Interviewer: What surface of the target does the binder cover?

Designer: It covers the N-terminal strand, the loop after it, and neighbouring strands and loops of a clan AA aspartic protease from Cytophagia, possibly one domain of a longer protein. Every structure and binding effect here is computed rather than measured.

Interviewer: The target sequence is MAQIYSFIRESDEDLIVISAQIGNSIVEMVLDTGASHTFIDFGILIKEGYRLSDSKGLVAVETANGVIYANKFEISGIAALGIKKQGFELTSYLFDDPQGEYRGVIGLDFLIDAEICINLKTNTLKRL

The starting nanobody is EVQLVESGGGLVQAGGSLRLSCVASGINIGDRSMAWYRQPPGNERDWVATIFRDRTRYADSVKGRFTVSRDNAKNTLYLQMNSLEPEDTATYYCWDNLQGIWGQGTLVTVSS

Backbone model:
Amino acid sequence: MAQIYSFIRESDEDLIVISAQIGNSIVEMVLDTGASHTFIDFGILIKEGYRLSDSKGLVAVETANGVIYANKFEISGIAALGIKKQGFELTSYLFDDPQGEYRGVIGLDFLIDAEICINLKTNTLKRL
Amino acid sequence: EVQLVESGGGLVQAGGSLRLSCVASGINIGDRSMAWYRQPPGNERDWVATIFRDRTRYADSVKGRFTVSRDNAKNTLYLQMNSLEPEDTATYYCWDNLQGIWGQGTLVTVSS
Repeated sequence: MAQIYSFIRESDEDLIVISAQIGNSIVEMVLDTGASHTFIDFGILIKEGYRLSDSKGLVAVETANGVIYANKFEISGIAALGIKKQGFELTSYLFDDPQGEYRGVIGLDFLIDAEICINLKTNTLKRL
Repeated sequence: EVQLVESGGGLVQAGGSLRLSCVASGINIGDRSMAWYRQPPGNERDWVATIFRDRTRYADSVKGRFTVSRDNAKNTLYLQMNSLEPEDTATYYCWDNLQGIWGQGTLVTVSS
């Protein structure tokens, strides 16, 4: 049975936004194959009971404006696109944007064992 | 355990209407992207409609005729199908677009 996920893009400028679950929180996240690491707003981690003292250290993240450092966290569970991972290491900035349309980025680290085909003509993703 | 149960399918003449329901348990349909798909006899499943927050999107073949909606208090997803045509004949499936869970489907047969 094919696994076909749909996403809503109203223009060519819209990102691919999907529903994801972090612990008990359901959030919108950008699917970004250009990101090596999965990121989440820190406010979501706080809501899920994590604190800065739970950080496993820093990771350097290259951006267009240079290198920044983000905190690493091992979270109990993350799910999206029918993929569930436990004990998953993701990264977070110390600031939060609760008014944003999306609260994080799904990167290649989440997708590492998945085979996916993105169809922007139909705005669907097949997971094989 | 997530379970999606569709109902409301049946035999209808061309030009008629049906309203499909999908009752969910084990998830909250209001907090995630949900969708309807259909499988015509002998064919693969085709996307029909998606609802995500306050936005909806429809396949071109059903635009203007079908409406997806939900009632969060009843944890139920709906598909209102109007001006039905014989090519709408299919088994219709409810889909959890986060976890990748299918319902069991409800058959809609549109006679000419």

Numbering runs sequentially along each chain, with no antibody scheme. Each step edits the template, the best binder so far. Which is predicted to bind more tightly, the template or a variant with Ser33Gly in CDR1 and Gly100Glu in CDR3?

Designer: The template, by far. The variant has no reliable pose. Ser33 makes a backbone hydrogen bond to target Ser19, while Gly100 lies near target Gln3, Tyr5 and Gly82. Added flexibility at 33 or bulk at 100 could be responsible.

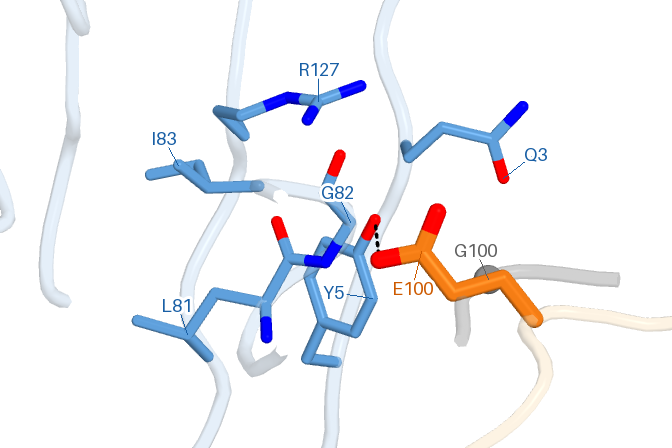
Gly100Glu near target Gln3, Tyr5 and Gly82, with the old side chain gray, the new one orange and target residues blue. Throughout, dashed lines are the polar contacts of just the one model drawn; the discussion ignores those that don't recur across predictions.

Interviewer: What happens to binding if we go with Arg32Gln in CDR1 and Gly100Asp?

Designer: It is predicted to weaken sharply, with no dependable pose. Arg32 only grazes target Ser19 and Ile26, so its contacts explain little. An acidic side chain again replaces Gly100, which may lack room for one.

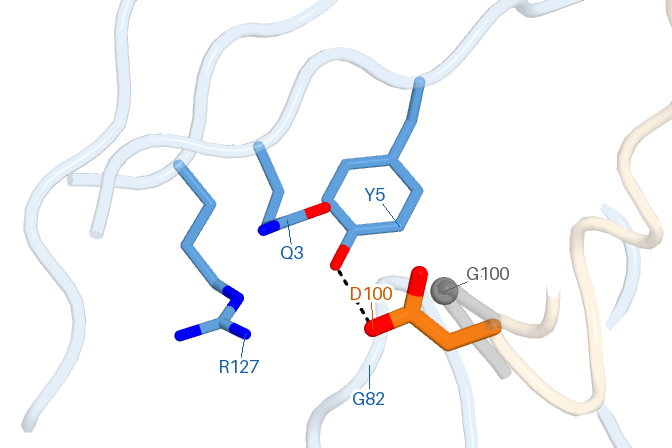
Gly100Asp beside target Gln3, Tyr5 and Gly82.

Interviewer: Is Arg53Gly with Arg55Leu, both in CDR2, an upgrade?

Designer: No, a large predicted downgrade. Leu55 packs against target Ile8, which Arg55 only brushes, but Gly53 gives up the salt bridge to target Glu28. Ser33 also loses its hydrogen bond. The new packing apparently cannot compensate.

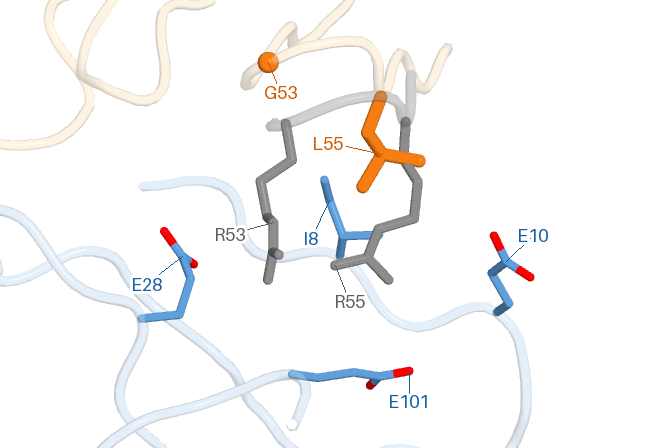
Arg55Leu and Arg53Gly with target Ile8, Glu10 and Glu28.

Interviewer: If built, would Arg32Ser with Thr56Ala in CDR2 beat the template?

Designer: Probably not; it is expected to fall far short, and its pose is uncertain. Arg32 touches the target only lightly, as does Thr56 at target Ile8, so the contacts don't explain this.

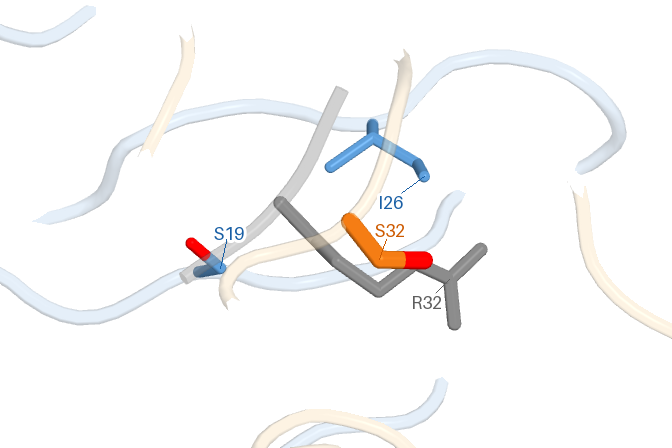
Arg32Ser near target Ser19 and Ile26.

Interviewer: What happens to binding with Phe52Asn in CDR2 and Leu98Ile in CDR3?

Designer: It likely goes up, and this becomes the template. Phe52 packs on target Ile8, Val17 and Glu28; Asn52 instead hydrogen-bonds to Ser19 and Glu28, plausibly suiting that polar patch. Ile98 drops target Ala20 and Gln21 but keeps the packing on Ser19, Ile26 and Ala79 and the backbone bonds to Leu81 and Gly82. Binder Arg32 gains a bond to target Gln21. Neither edit can take sole credit.

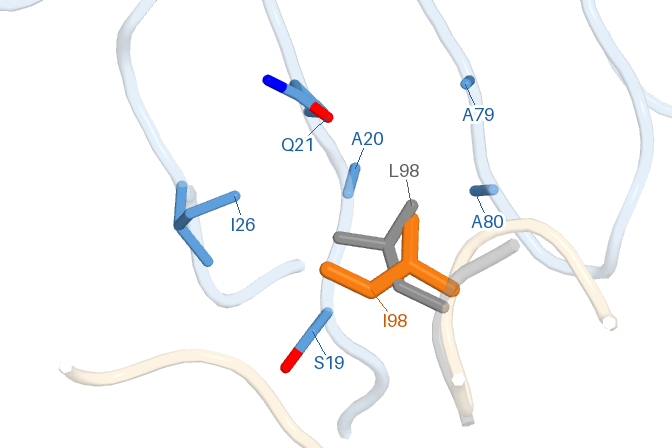
Leu98Ile among target Ser19, Ala20, Gln21, Ile26 and Ala79.

Interviewer: Compare Arg55Pro plus Ile98Thr with the new template. Which binds more tightly?

Designer: The template, by a wide predicted margin. Pro55 forfeits arginine's packing on target Ile8 and salt bridge to Glu101. Thr98 keeps its backbone bonds but packs only on target Ala20, perhaps being too small and polar to cover Ile26 and Ala79.

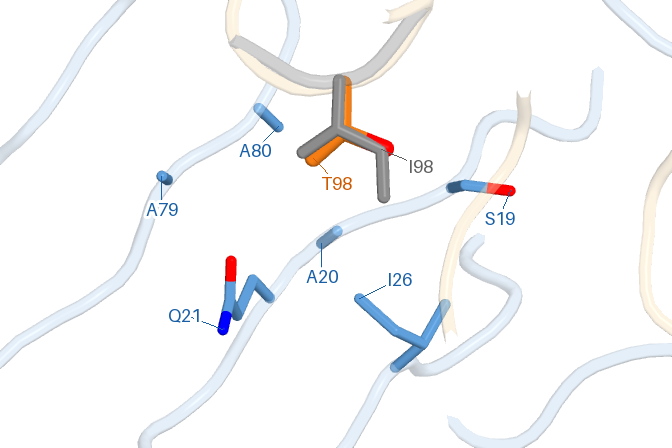
Ile98Thr with target Ala20, Ile26 and Ala79.

Interviewer: And if we go with Asn52Pro and Arg53Val?

Designer: Predicted binding gets much weaker, and no clear pose emerges. The new side chains cannot reproduce Asn52's hydrogen bonds, or Arg53's salt bridge and bond to the target's Ile26 backbone. Proline may also distort CDR2.

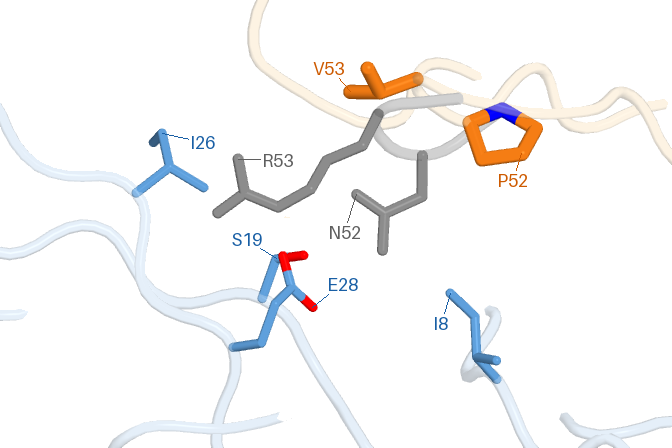
Asn52Pro and Arg53Val facing target Ser19, Ile26 and Glu28.

Interviewer: Is Arg57Lys in CDR2 with Trp95Ile in CDR3 an upgrade?

Designer: No, the predictions make it a steep downgrade. Lys57 bonds to the backbone of target Arg9 instead of Phe7 and leaves Asn123. Trp95 lies across target Gln3, Ile4 and Tyr5 and hydrogen-bonds to Ile4's backbone; Ile95 hardly reaches Ile4. Framework Tyr37 loses its own bond there too. Losing the broad indole ring seems the likelier cause.

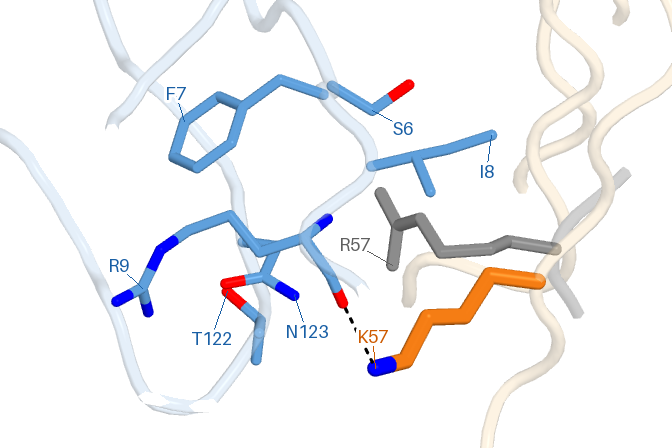
Arg57Lys near target Phe7, Arg9 and Asn123.

Interviewer: Would a variant with Asp96Gly and Asn97Tyr, both in CDR3, beat the template?

Designer: It would probably fall well short, with no trustworthy pose. Asp96 only skims target Tyr5, but Asn97 packs against it and hydrogen-bonds to Ser6's side chain and backbone. A bulky ring probably cannot stand in for that compact amide.

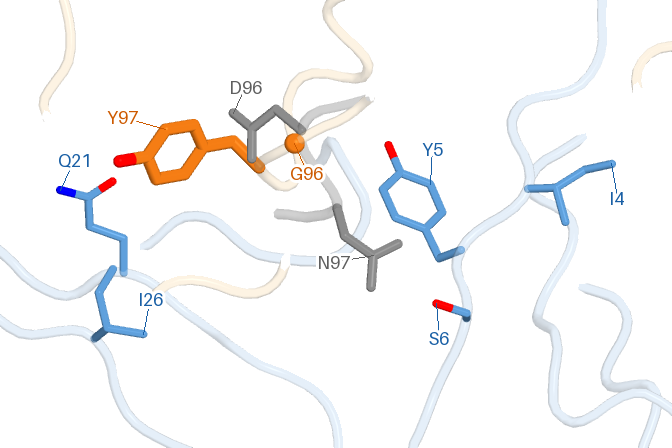
Asn97Tyr and Asp96Gly laid onto the template's pose, near target Tyr5 and Ser6.

Interviewer: What happens with Thr50Asp in CDR2 and Ile98Leu?

Designer: Binding likely drops a long way. Asp50 keeps threonine's hydrogen bond to target Ser6, but brings a charge that may be poorly accommodated. Leu98 regains target Ala20 and Gln21 while losing Ala79 and the backbone bonds to Leu81 and Gly82. Asn52's hydrogen bonds disappear too.

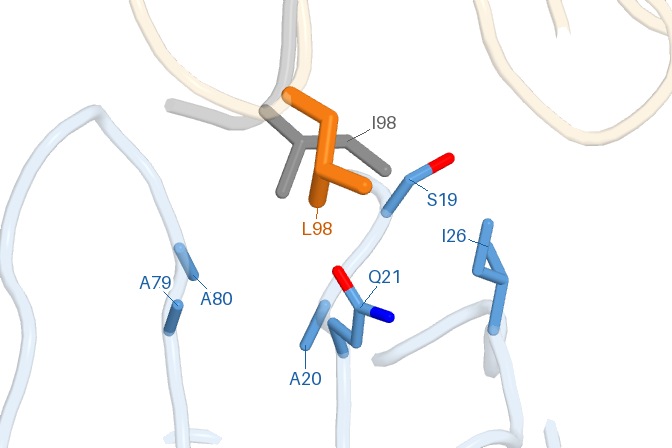
Ile98Leu among target Ala20, Gln21, Ile26 and Ala79.

Interviewer: Which binds more tightly, Arg57Phe with Gly100Met or the template?

Designer: The template is predicted far ahead, and the variant cannot be placed with confidence. Phenylalanine cannot make Arg57's bond to the target's Phe7 backbone. Methionine is uncharged, so if position 100 contributes, size or backbone shape may matter more than charge.

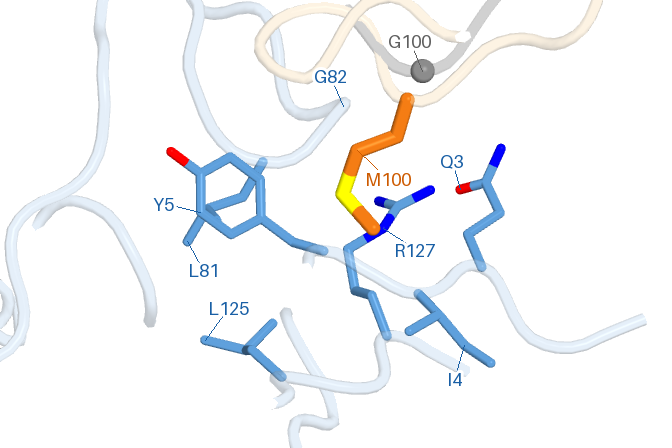
Gly100Met beside target Gln3, Tyr5 and Gly82.

Interviewer: What if we go with Ile98Leu and its CDR3 neighbour Gln99Thr?

Designer: Binding is expected to weaken, though less drastically. Leu98 again lacks target Ala79 and the backbone bonds, while the shorter Thr99 loses glutamine's packing and hydrogen bond with target Lys84. Leucine makes those backbone bonds in the starting design, so its fit seems to depend on its surroundings.

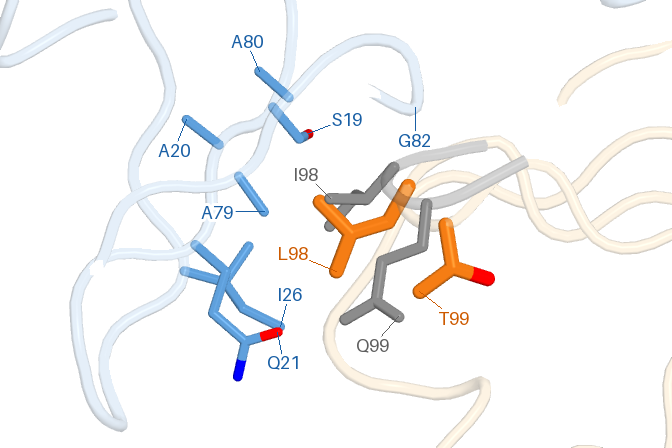
Ile98Leu and Gln99Thr with target Ile26, Ala79 and Gly82.

Interviewer: Is Asp31Asn in CDR1 with Arg57Gln an upgrade?

Designer: Yes, a predicted upgrade, and both edits enter the template. Asn31 brushes target Ile26, where Asp31 has no steady contact. Gln57 leaves target Asn123 but keeps the Phe7 backbone bond, adds one to Arg9 and packs on Ile8. An amide can both donate and accept hydrogen bonds, which may suit this loop, though the two edits' effects cannot be separated.

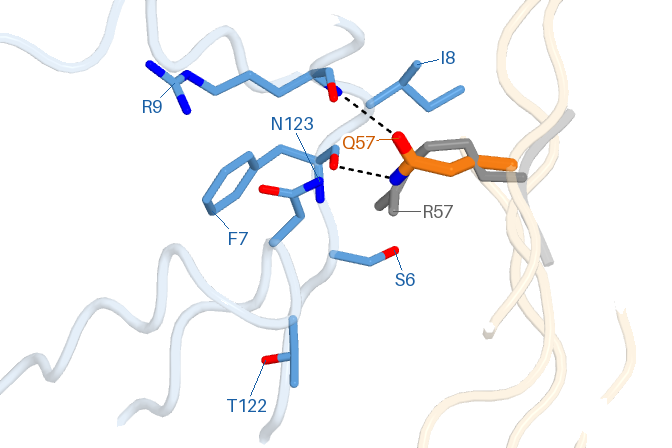
Arg57Gln alongside target Phe7, Ile8 and Arg9.

Interviewer: If built, would Gln57Gly with Asn97Val beat that template?

Designer: Probably not; it is predicted to trail badly and has no settled pose. Glycine removes the side chain holding the target's Phe7 to Arg9 loop, and valine has no polar group for target Ser6. Either loss could matter.

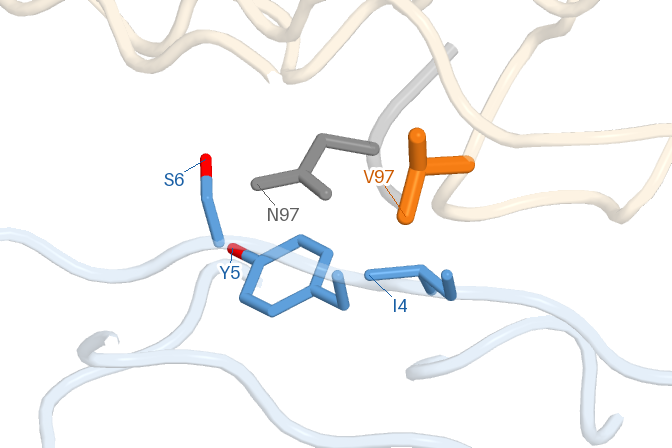
Asn97Val beside target Ile4, Tyr5 and Ser6.

Interviewer: What happens to binding with Trp95Tyr and Asp96Tyr?

Designer: It likely falls steeply, and the binder shifts position. Tyr95 packs only on target Gln3, without the Ile4 backbone bond, and Tyr96 merely grazes target Gln21 and Ile26. Framework Tyr37 and Trp47 lose their packing on target Ile4 and Ser6. An aromatic ring alone apparently does not replace tryptophan.

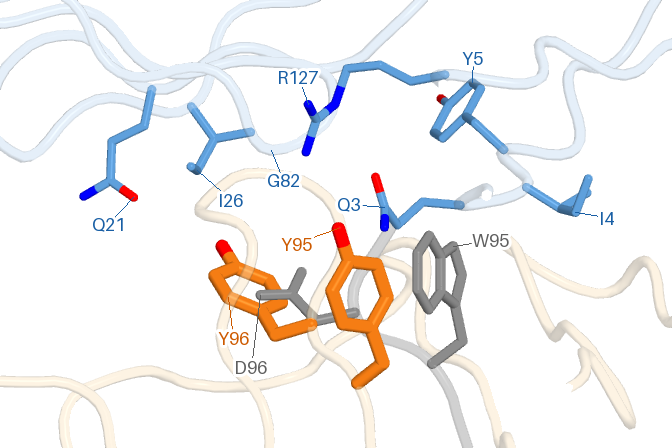
Trp95Tyr and Asp96Tyr with target Gln3, Ile4, Gln21 and Ile26.

Interviewer: Compare Thr50Glu plus Gly100Asn with the template. Which is tighter?

Designer: The template, by a large computed margin; the variant's placement is unreliable. Thr50 bonds to target Ser6 and packs on Ile8, where a long, charged glutamate may fit badly. Replacing Gly100 is equally suspect.

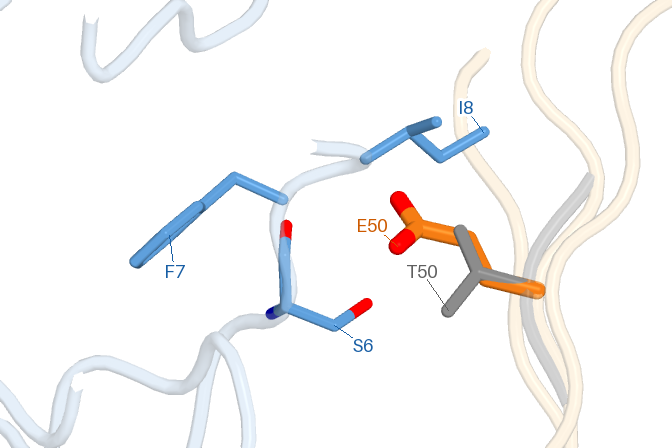
Thr50Glu laid onto the template's pose, near target Ser6, Phe7 and Ile8.

Interviewer: What happens if we go with Thr56Phe and Asn97Ile?

Designer: Predicted binding gets far weaker, without a credible pose. Thr56 has only slight contact with target Ile8 to lose. Isoleucine, like valine, cannot make Asn97's side-chain hydrogen bonds, which suggests that target Ser6 needs a polar partner there.

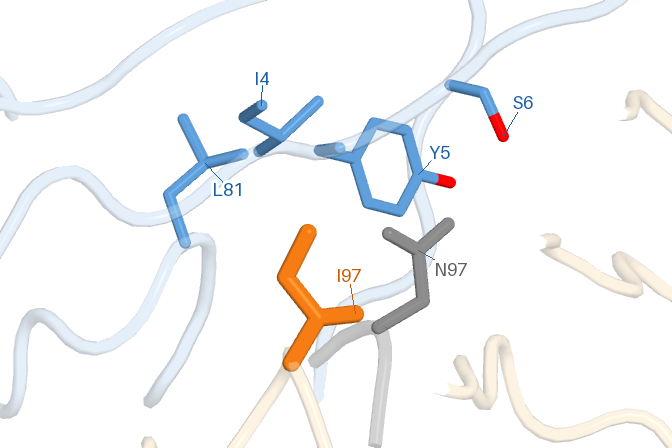
Asn97Ile next to target Tyr5 and Ser6.

Interviewer: Is Asn52Tyr with Arg53Ser an upgrade?

Designer: Yes, it is predicted to be, and both edits are kept. Tyr52 leaves target Ser19 and Glu28, packs on Ile8, and hydrogen-bonds to Ser6's side chain and the backbone of Ser6 and Phe7. It seems to combine the original phenylalanine's packing with polar anchoring. Ser53 gives up the Glu28 salt bridge and Ile26 backbone bond, so these look dispensable here. Gln57 also loses its bond to target Arg9.

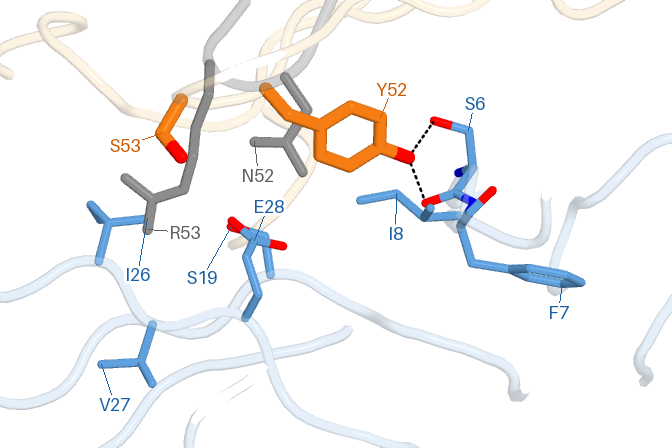
Asn52Tyr and Arg53Ser with target Ser6, Phe7, Ile8 and Glu28.

Interviewer: Which design comes out best overall?

Designer: That one, carrying Asp31Asn, Phe52Tyr, Arg53Ser, Arg57Gln and Leu98Ile. It is predicted to bind far better than the start, with a confidently modelled interface. Its sequence is EVQLVESGGGLVQAGGSLRLSCVASGINIGNRSMAWYRQPPGNERDWVATIYSDRTQYADSVKGRFTVSRDNAKNTLYLQMNSLEPEDTATYYCWDNIQGIWGQGTLVTVSS

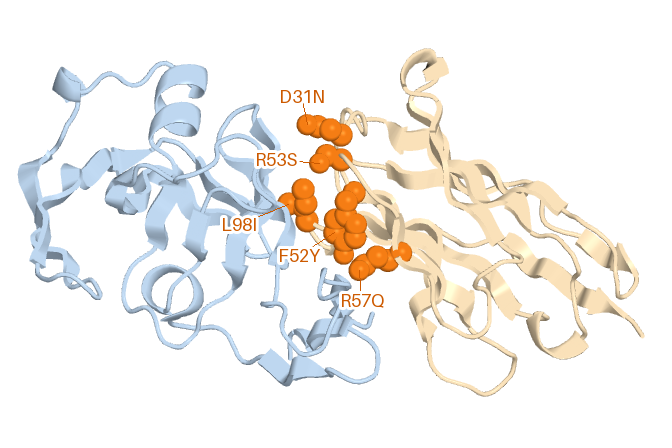
The final complex, with the target pale blue, the binder pale orange and side chains differing from the start as orange spheres.

Interviewer: So what does this target want from a binder?

Designer: The predictions favor a close grip on its N-terminal stretch, from Met1 to Ile8. Binder Trp95 supplies a broad ring and a hydrogen-bond donor, while compact, neutral Asn97 and Thr50 bond to target Ser6, joined by Tyr52's hydroxyl. Framework Tyr37, Arg45, Trp47 and Trp102 pack along the same stretch.

Around target Ile8, they favor Tyr52's ring and the long polar side chains of Gln57 and Arg55, the latter pairing with target Glu10 and Glu101. Position 98 suits a branched hydrophobic side chain, best isoleucine here, covering target Ile26 and Ala79 while its backbone bonds to Leu81 and Gly82. Gly100, whose backbone ends up bonded to target Gln3, is best left small.

Since edits always come in pairs, the warnings are inferences. The predictions argue against acids at 50, proline at 52 or 55, smaller side chains at 95, hydrophobic ones at 97, threonine at 98 and added bulk at 100.